Scientist: The target is poly(A) polymerase from Eubacteriales.

Target sequence: MTLTSHTDFAAFLEAVQQCRGEVLFCTREGDKLNLKSTLSKYLFAALAGNEELLRKGKIVCQFPQDEEKLTHILSASM

Starting minibinder sequence: SSPAARSLENKTDRGTERLLRNGSKGVDAAVLSHLRGLRAEAKRAIREAKRRIREEGRRPDLVLMLRESLDFHREANQIIAIAERPAAQAANN

Co-folded model of the target and the binder:
Amino acid sequence: MTLTSHTDFAAFLEAVQQCRGEVLFCTREGDKLNLKSTLSKYLFAALAGNEELLRKGKIVCQFPQDEEKLTHILSASM
Amino acid sequence: SSPAARSLENKTDRGTERLLRNGSKGVDAAVLSHLRGLRAEAKRAIREAKRRIREEGRRPDLVLMLRESLDFHREANQIIAIAERPAAQAANN
């Protein structure tokens, strides 16, 4: 799944902290960033208005239940 | 977590709180400058932990400080690389 500039990133990052497993931000260049890490929150705060960079990454969950939860949150936000 | 890791986390939390509240518009030079500062602090913590391990031995607290500082430095590098990457990929620098 991917994020947009309309994503409520504060709410999204809080949902990530509630996930059971790892949640990764993955790029086609091979980056794999753990979104539960304190510094990963900083990345999303910095990229909030940059849809091009947001679209280049994918959110990948260790467990399908976490992926379903995050997908639902993203689809429910404006 | 070690005192060094807690300090880095606190500075990161304060920076992210402001940016999330503002709904920032793309990558900001001030954010990159702050991240580079955090990276430099992590590198200093790595050097200090290594120095103390050589002088005092592999105490559990020093090993934790080194491990957490290395992880922090690695993560800061990853974020900075993503934020600096151009939209059209130029593979060589």
């Amino acid at each position: 799944m991917t994020l947009t500039s309309h994503t409520d990133f504060a709410a999204f990052l809080e949902a990530v902290q509630q996930c059971r497993g790892e949640v990764l931000f993955c790029t086609r260049e091979g980056d794999k960033l753990n979104l539960k890490s304190t510094l990963s929150k900083y990345l999303f705060a910095a990229l909030a208005g940059n849809e091009e960079l947001l679209r280049k990454g994918k959110i990948v969950c260790q467990f399908p239940q976490d992926e379903e939860k995050l997908t639902h949150i993203l689809s429910a936000s404006m | 977590s070690s005192p060094a890791a807690r300090s880095l986390e606190n500075k990161t939390d304060r920076g992210t709180e402001r940016l999330l509240r503002n709904g920032s518009k793309g990558v900001d030079a001030a954010v990159l400058s702050h991240l580079r500062g955090l990276r430099a602090e992590a590198k200093r913590a790595i050097r200090e932990a290594k120095r103390r391990i050589r002088e005092e031995g592999r105490r559990p607290d020093l090993v934790l400080m080194l491990r957490e500082s290395l992880d922090f430095h690695r993560e800061a590098n990853q974020i900075i690389a993503i934020a600096e990457r151009p939209a059209a990929q130029a593979a060589n620098n």

Colleague: Every structure and binding outcome here is a prediction from a modelled interface, not a measurement.

Scientist: The first candidate changes the binder's Phe72 to Ile, in helix 3. What happens?

Colleague: The starting binder has no reliable placement on the target, so Phe72 has no partners to name. Predicted affinity stays about level. The placement is just as uncertain with Ile72, and the starting design remains the current lead.

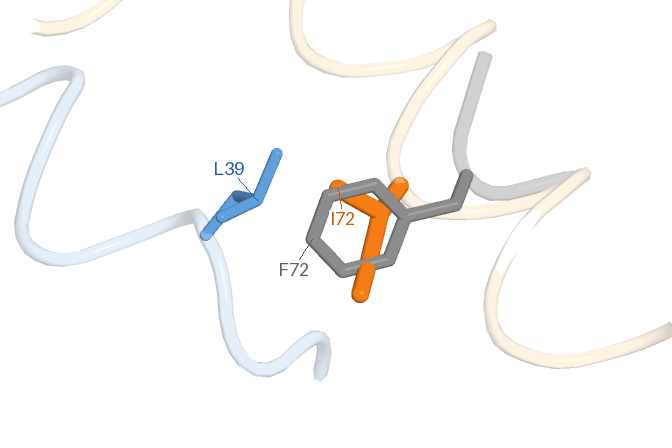
Phe72 to Ile near target Leu39, with the old side chain in gray, the new one in orange and the target in blue. Dashes in these pictures mark polar contacts in a single prediction; the description keeps to bonds found in a majority of the models.

Scientist: What about Leu20 to Val, in binder helix 1?

Colleague: Leu20's partners are likewise unknown. The modelled interaction is much the same, and the shorter, branched valine leaves the pose unresolved. Leucine stays.

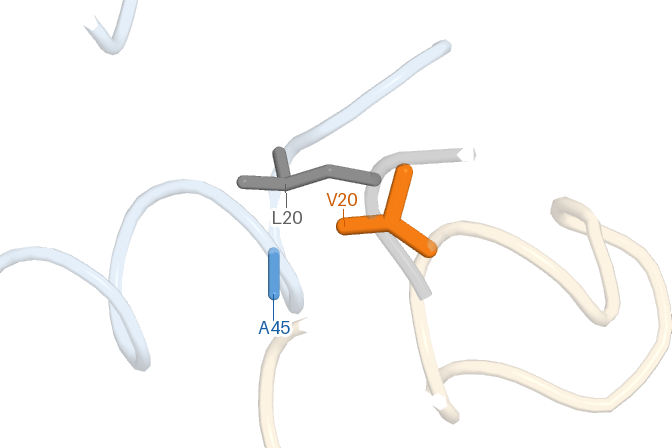
Leu20 to Val near target Ala45, with the old binder overlaid on the new pose.

Scientist: And Gly26 to Ser, in the loop after that helix?

Colleague: Gly26 cannot be placed against the target with confidence. The candidate performs about like the current lead in silico and is set aside. Ser26 makes no lasting contact with the target, so its hydroxyl probably has little to offer.

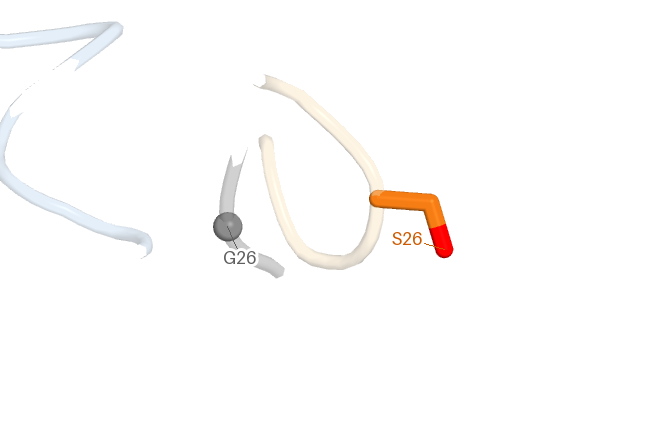
Gly26 to Ser, with the old binder overlaid on the new pose and no target residue near enough to draw.

Scientist: Suppose the binder takes Thr16 to Trp in helix 1 and Ile82 to Gln in helix 3?

Colleague: Neither original residue has dependable contacts. The pair is predicted to destabilize the complex and is dropped. One substitution adds bulk and the other makes a hydrophobic position polar, but with the pose still uncertain, neither can be singled out.

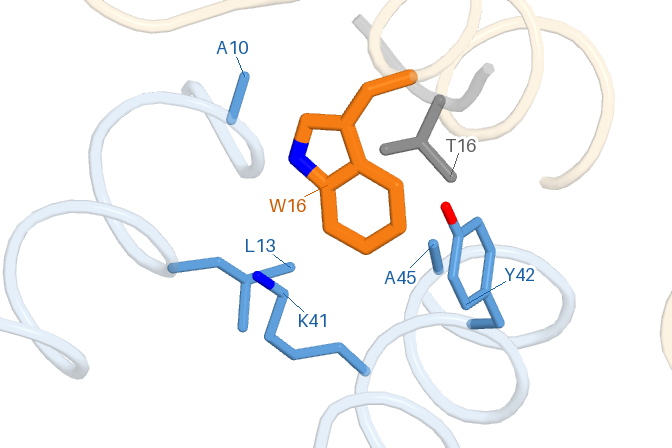
Thr16 to Trp among target Ala10, Leu13, Lys41, Tyr42 and Ala45, with the old binder overlaid on the new pose.

Scientist: How does Glu75 to Thr, in binder helix 3, fare?

Colleague: Where Glu75 meets the target is unclear, and predicted affinity hardly moves. Removing the charge brings no settled pose, so there are no contacts to interpret. Glutamate stays.

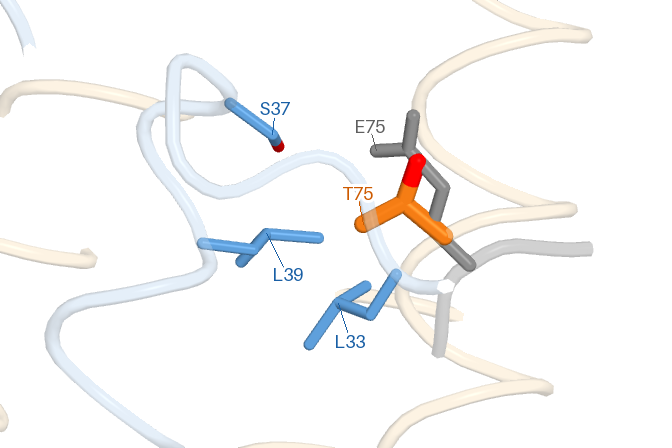
Glu75 to Thr beside target Leu33, Ser37 and Leu39.

Scientist: Next come Leu19 to Ile in binder helix 1 and Val27 to Ala in the loop.

Colleague: Both start without assignable partners. The modelled interface is about as good as before, so neither is kept. Ile19 now rests against target Tyr42, while Ala27 has no consistent partner. That hydrophobic contact is apparently not enough in this pairing.

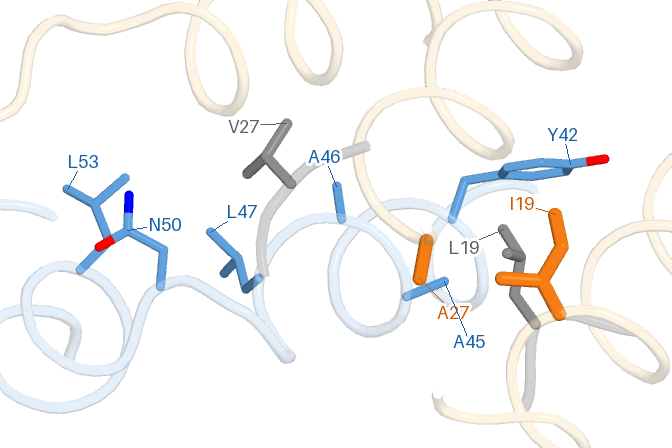
Leu19 to Ile and Val27 to Ala, with target Tyr42, Ala45, Ala46, Leu47, Asn50 and Leu53.

Scientist: What does Ala87 to Gln do in binder helix 3?

Colleague: Ala87's surroundings on the target are undetermined. There is no clear change in the modelled interaction, and the longer, polar side chain leaves the placement in doubt. The current lead stands.

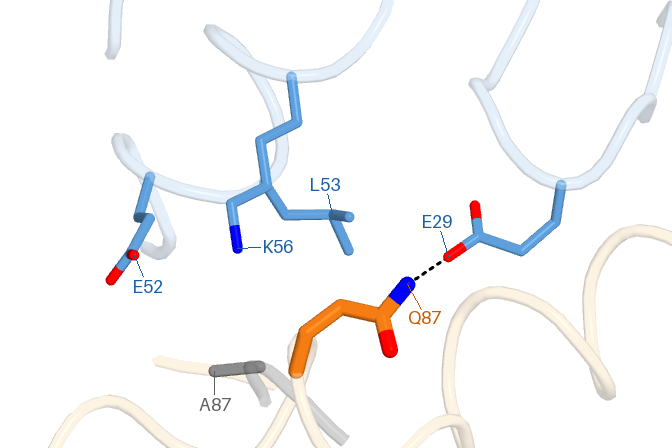
Ala87 to Gln, with target Glu29, Glu52, Leu53 and Lys56.

Scientist: And Asp13 to Glu with Leu19 to Glu, both in binder helix 1?

Colleague: Again, the old contacts cannot be read. This candidate roughly matches the current lead in silico and is not adopted. Neither glutamate engages the target consistently, which may be why they matter so little.

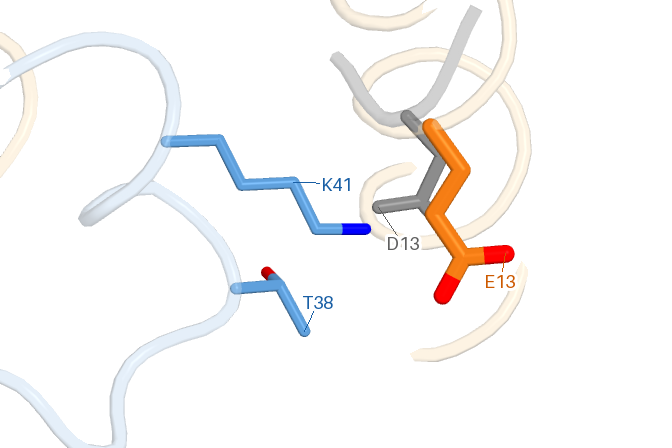
Asp13 to Glu near target Thr38 and Lys41.

Scientist: What about Thr12 to Asn in the same helix?

Colleague: Thr12 has no trustworthy position on the target yet. Predicted affinity is essentially unchanged, and threonine stays. The new amide finds no regular partner, so it presumably adds little.

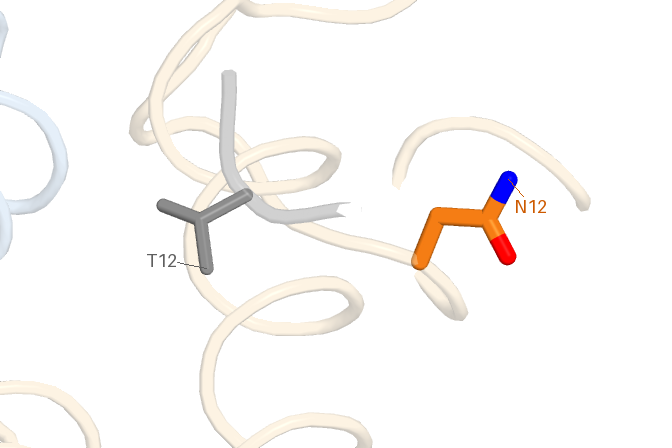
Thr12 to Asn, with the old binder overlaid on the new pose and no target residue within drawing range.

Scientist: Now take Leu19 to Ile in binder helix 1 with Arg36 to Tyr in helix 2.

Colleague: Neither old residue has definable contacts. The modelled interaction gets much stronger, and this becomes the current lead. Ile19 nestles against target Tyr42, Ala45 and Ala46, a helical patch whose ring and methyl groups suit a hydrophobic side chain. Tyr36 has no persistent target contact. Still, isoleucine cannot take the credit alone, since it brought no gain alongside Ala27. Tyr36 might help indirectly, or losing Val27 might have masked a benefit earlier.

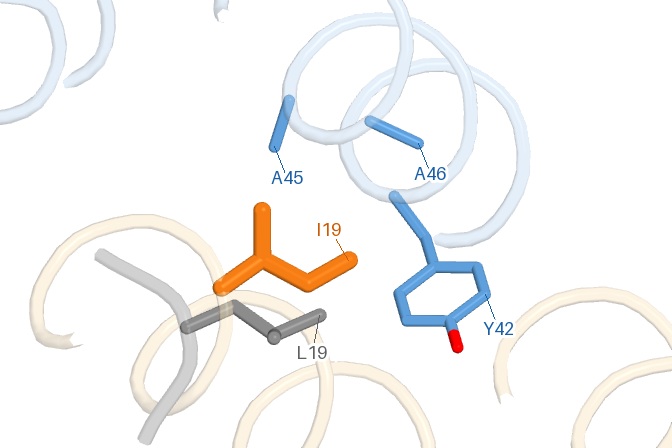
Leu19 to Ile against target Tyr42, Ala45 and Ala46.

Scientist: From there, what of Ile82 to Arg and Arg85 to His, in binder helix 3?

Colleague: Ile82 lies against target Asp31 and Leu43, and Arg85 forms a salt bridge with that same aspartate. The modelled interface deteriorates sharply, so both are rejected. Neither new residue holds on to the target, the binder shifts, and its Glu75 loses a hydrogen bond to target Ser40. Putting a charge beside a leucine and swapping arginine for a shorter, mostly neutral histidine could both hurt, but their shares cannot be separated.

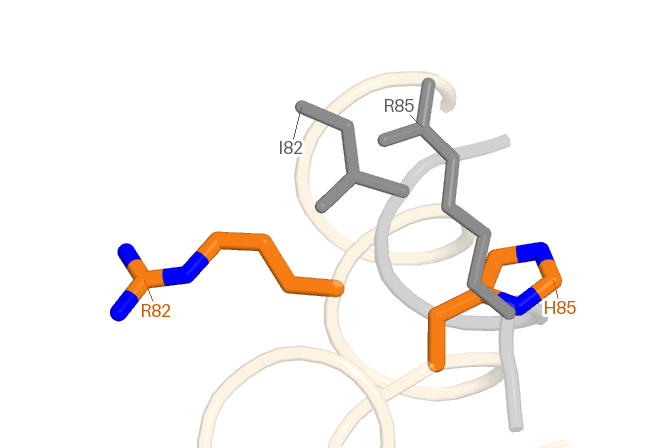
Ile82 to Arg and Arg85 to His, with the old binder overlaid on the new pose and no target residue near enough to show.

Scientist: How about the binder's Glu75 to Asp?

Colleague: In the current lead, Glu75 hydrogen bonds to target Ser37 and Ser40 and leans on Leu39. Predicted affinity decreases steeply, and glutamate is retained. Asp75 keeps only the bond to Ser37. The charge is the same but the side chain is one carbon shorter, so lost reach is the likely cost, at least in this version of the binder.

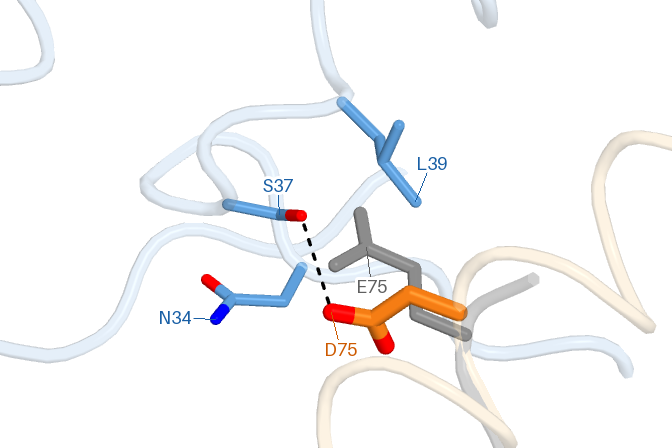
Glu75 to Asp near target Asn34, Ser37 and Leu39, with the old binder overlaid on the new pose.

Scientist: And Pro86 to Tyr, farther along binder helix 3?

Colleague: Pro86 makes no sustained contact with the target. The substitution is predicted to stabilize the complex and joins the current lead. Tyr86 hydrogen bonds to target Asp31 and sits against Leu47 and Leu53. Elsewhere, binder Val27 gains contact with target Leu47, while binder Leu20 loses target Phe9. The gain plausibly comes from a side chain long enough to reach this partly acidic, partly hydrophobic patch. Removing a proline may also ease the helix.

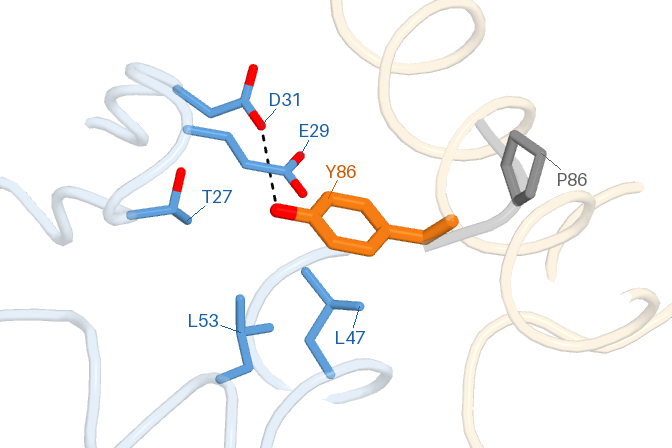
Pro86 to Tyr with target Thr27, Glu29, Asp31, Leu47 and Leu53, the old binder overlaid on the new pose.

Scientist: What happens with Gln89 to Arg in that helix?

Colleague: Gln89 only grazes target Glu29. The modelled interaction holds about steady, so glutamine stays. Arg89 makes a salt bridge with Glu29, but binder Tyr86 loses its hydrogen bond to target Asp31. One polar contact may simply be traded for another.

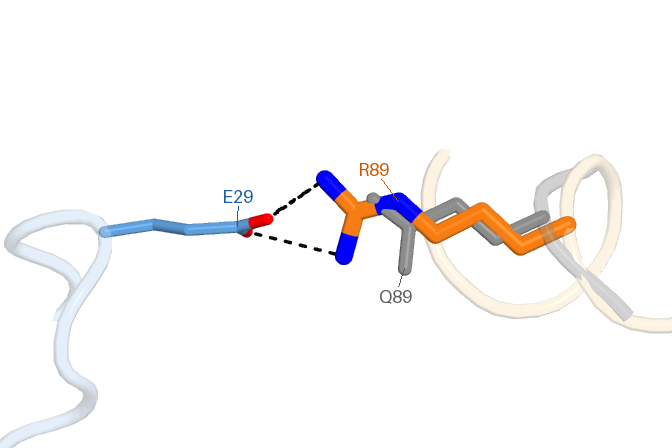
Gln89 to Arg beside target Glu29.

Scientist: Suppose the binder combines Ile19 to Leu with Glu75 to Asp?

Colleague: Ile19 touches target Tyr42, Ala45 and Ala46, while Glu75 bonds to target Ser37 and Ser40 and contacts Leu39. In silico, the candidate is about even with the current lead, which stays. Leu19 keeps the same partners, whereas Asp75 merely brushes Leu39.

Other contacts rearrange. Binder Leu20 regains target Phe9, binder Ser24 forms a backbone-to-backbone hydrogen bond with target Gly49, and binder Lys25 touches that glycine too. Binder Glu9, Thr16 and Val27 lose target Thr38, Tyr42 and Leu47, respectively. So the earlier penalty for aspartate seems to depend on context. Tyr86, Leu19 or both may cushion it here.

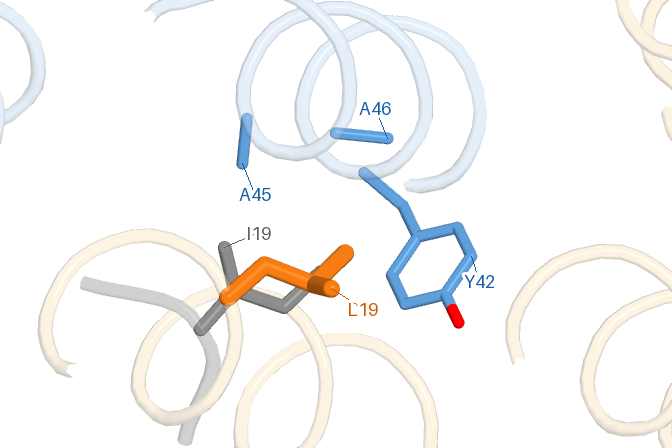
Ile19 to Leu against target Tyr42, Ala45 and Ala46.

Scientist: What about Leu20 to Ser in binder helix 1 with Ala83 to Val in helix 3?

Colleague: Leu20 covers target Ala10 and Ala45, and Ala83 just reaches target Leu43. This candidate underperforms by a wide margin in silico and is discarded. Ser20 has no stable partner, while Val83 meets target Ala46. Binder Ile19 loses target Ala45 and Ala46, and binder Ser24 loses its hydrogen bond to the Ala46 backbone.

Binder Thr16, Leu38 and Ile79 pick up target Lys41, Tyr42 and Leu33, respectively, but apparently cannot compensate. Serine may be too small and polar to cover the alanines, or valine may crowd its neighbours away from Ala46. This pairing cannot distinguish the two.

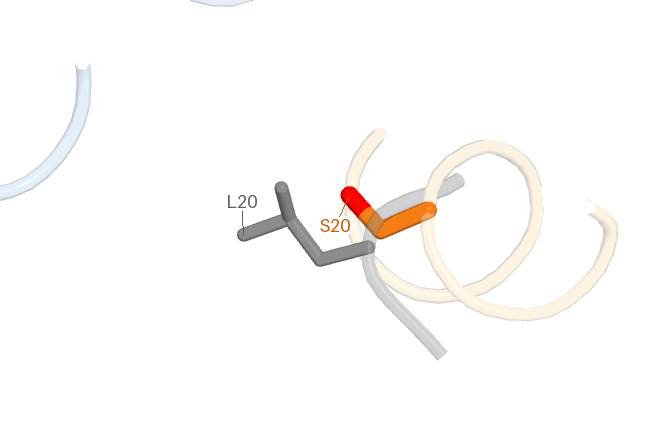
Leu20 to Ser, with the old binder overlaid on the new pose and no target residue close enough to appear.

Scientist: And Ile19 to Leu with Gly37 to Ser, in binder helices 1 and 2?

Colleague: Ile19 sits on target Tyr42, Ala45 and Ala46, and Gly37 has no regular target partner. Predicted affinity is about the same, so neither substitution is carried forward. Leu19 covers the same patch, and Ser37 remains unengaged. As in the other Leu19 pairing on this lead, binder Leu20 gains target Phe9 and binder Ser24 and Lys25 engage target Gly49, while binder Thr16 and Val27 lose target Tyr42 and Leu47. Either leucine or isoleucine appears to serve in this setting.

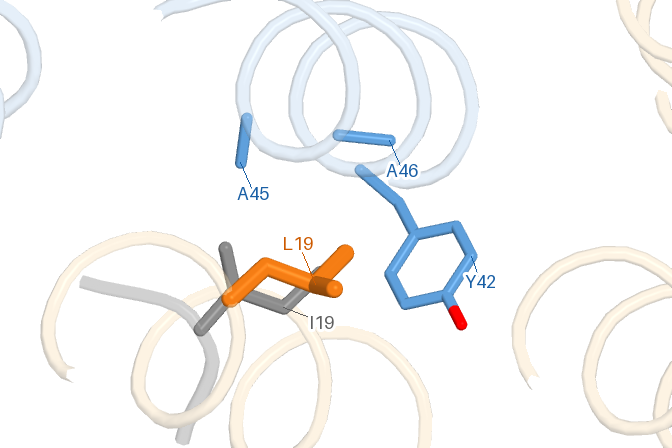
Ile19 to Leu beside target Tyr42, Ala45 and Ala46.

Scientist: How does Tyr86 to Lys, in binder helix 3, compare?

Colleague: Tyr86 hydrogen bonds to target Asp31 and contacts Leu47 and Leu53. The modelled interface neither improves nor deteriorates appreciably, and tyrosine stays. Lys86 forms salt bridges with target Glu29 and Asp31 and still touches Leu47, though not Leu53. Charge pairing probably offsets the lost ring, which suggests that the position needs no aromatic side chain in particular.

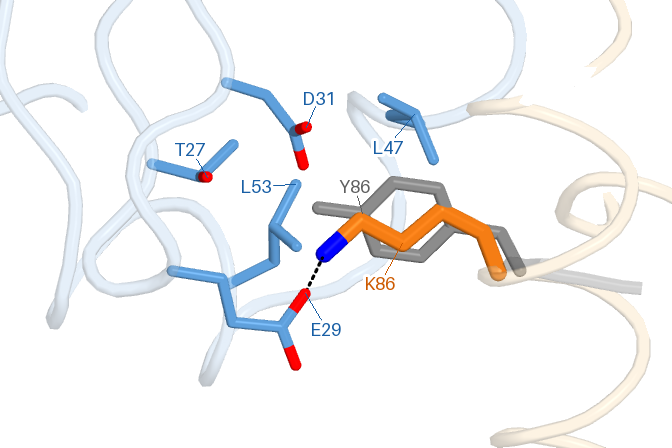
Tyr86 to Lys among target Thr27, Glu29, Asp31, Leu47 and Leu53.

Scientist: Which design comes out best overall?

Colleague: The one carrying Leu19 to Ile, Arg36 to Tyr and Pro86 to Tyr. It far outperforms the starting design in silico, and its interface is predicted with confidence.

Its sequence is: SSPAARSLENKTDRGTERILRNGSKGVDAAVLSHLYGLRAEAKRAIREAKRRIREEGRRPDLVLMLRESLDFHREANQIIAIAERYAAQAANN

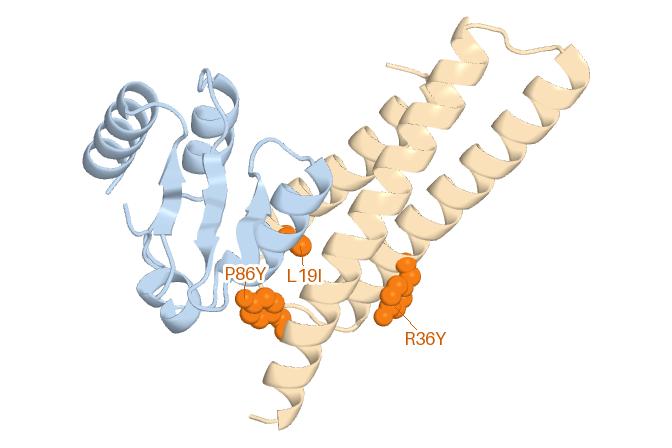
The whole final complex, with the target in pale blue, the binder in pale orange and the side chains that differ from the start as orange spheres.

Scientist: So what does this target want from a binder?

Colleague: The predictions favor hydrophobic coverage of the target helix running from Thr38 to Ala48. Binder position 19 suits isoleucine or leucine against target Tyr42, Ala45 and Ala46, with binder Leu20 covering target Ala10 and Ala45. Binder Thr12, Thr16, Val31, His34 and Leu35 also gather around Tyr42, while binder Phe72, Ile79 and Ile82 between them cover target Leu39 and Leu43. These roles come from the modelled structure, and most are not tested singly in that pose.

Around that core, the predictions favor polar groups with enough reach. Binder Glu75 bonds to target Ser37 and Ser40, binder Asp13 pairs with target Lys41, and binder Arg85 pairs with target Glu29 and Asp31. The binder's loop holds the backbone of target Ala46 through Ser24 and Gly26. Binder position 86 suits a long side chain with a nonpolar body and a hydrogen-donating tip, such as tyrosine or lysine. Tyr36 comes with the large predicted gain, though its contacts do not explain why.

The predictions argue against combining Arg82 with His85, Ser20 with Val83, or, in the starting binder, Trp16 with Gln82. Each pair makes a hydrophobic interface position polar or charged, although none isolates that as the cause. Shortening binder Glu75 is risky, being tolerated in one setting and very costly in another, and an extra salt bridge at the edge brings no predicted gain when a neighbouring hydrogen bond is lost.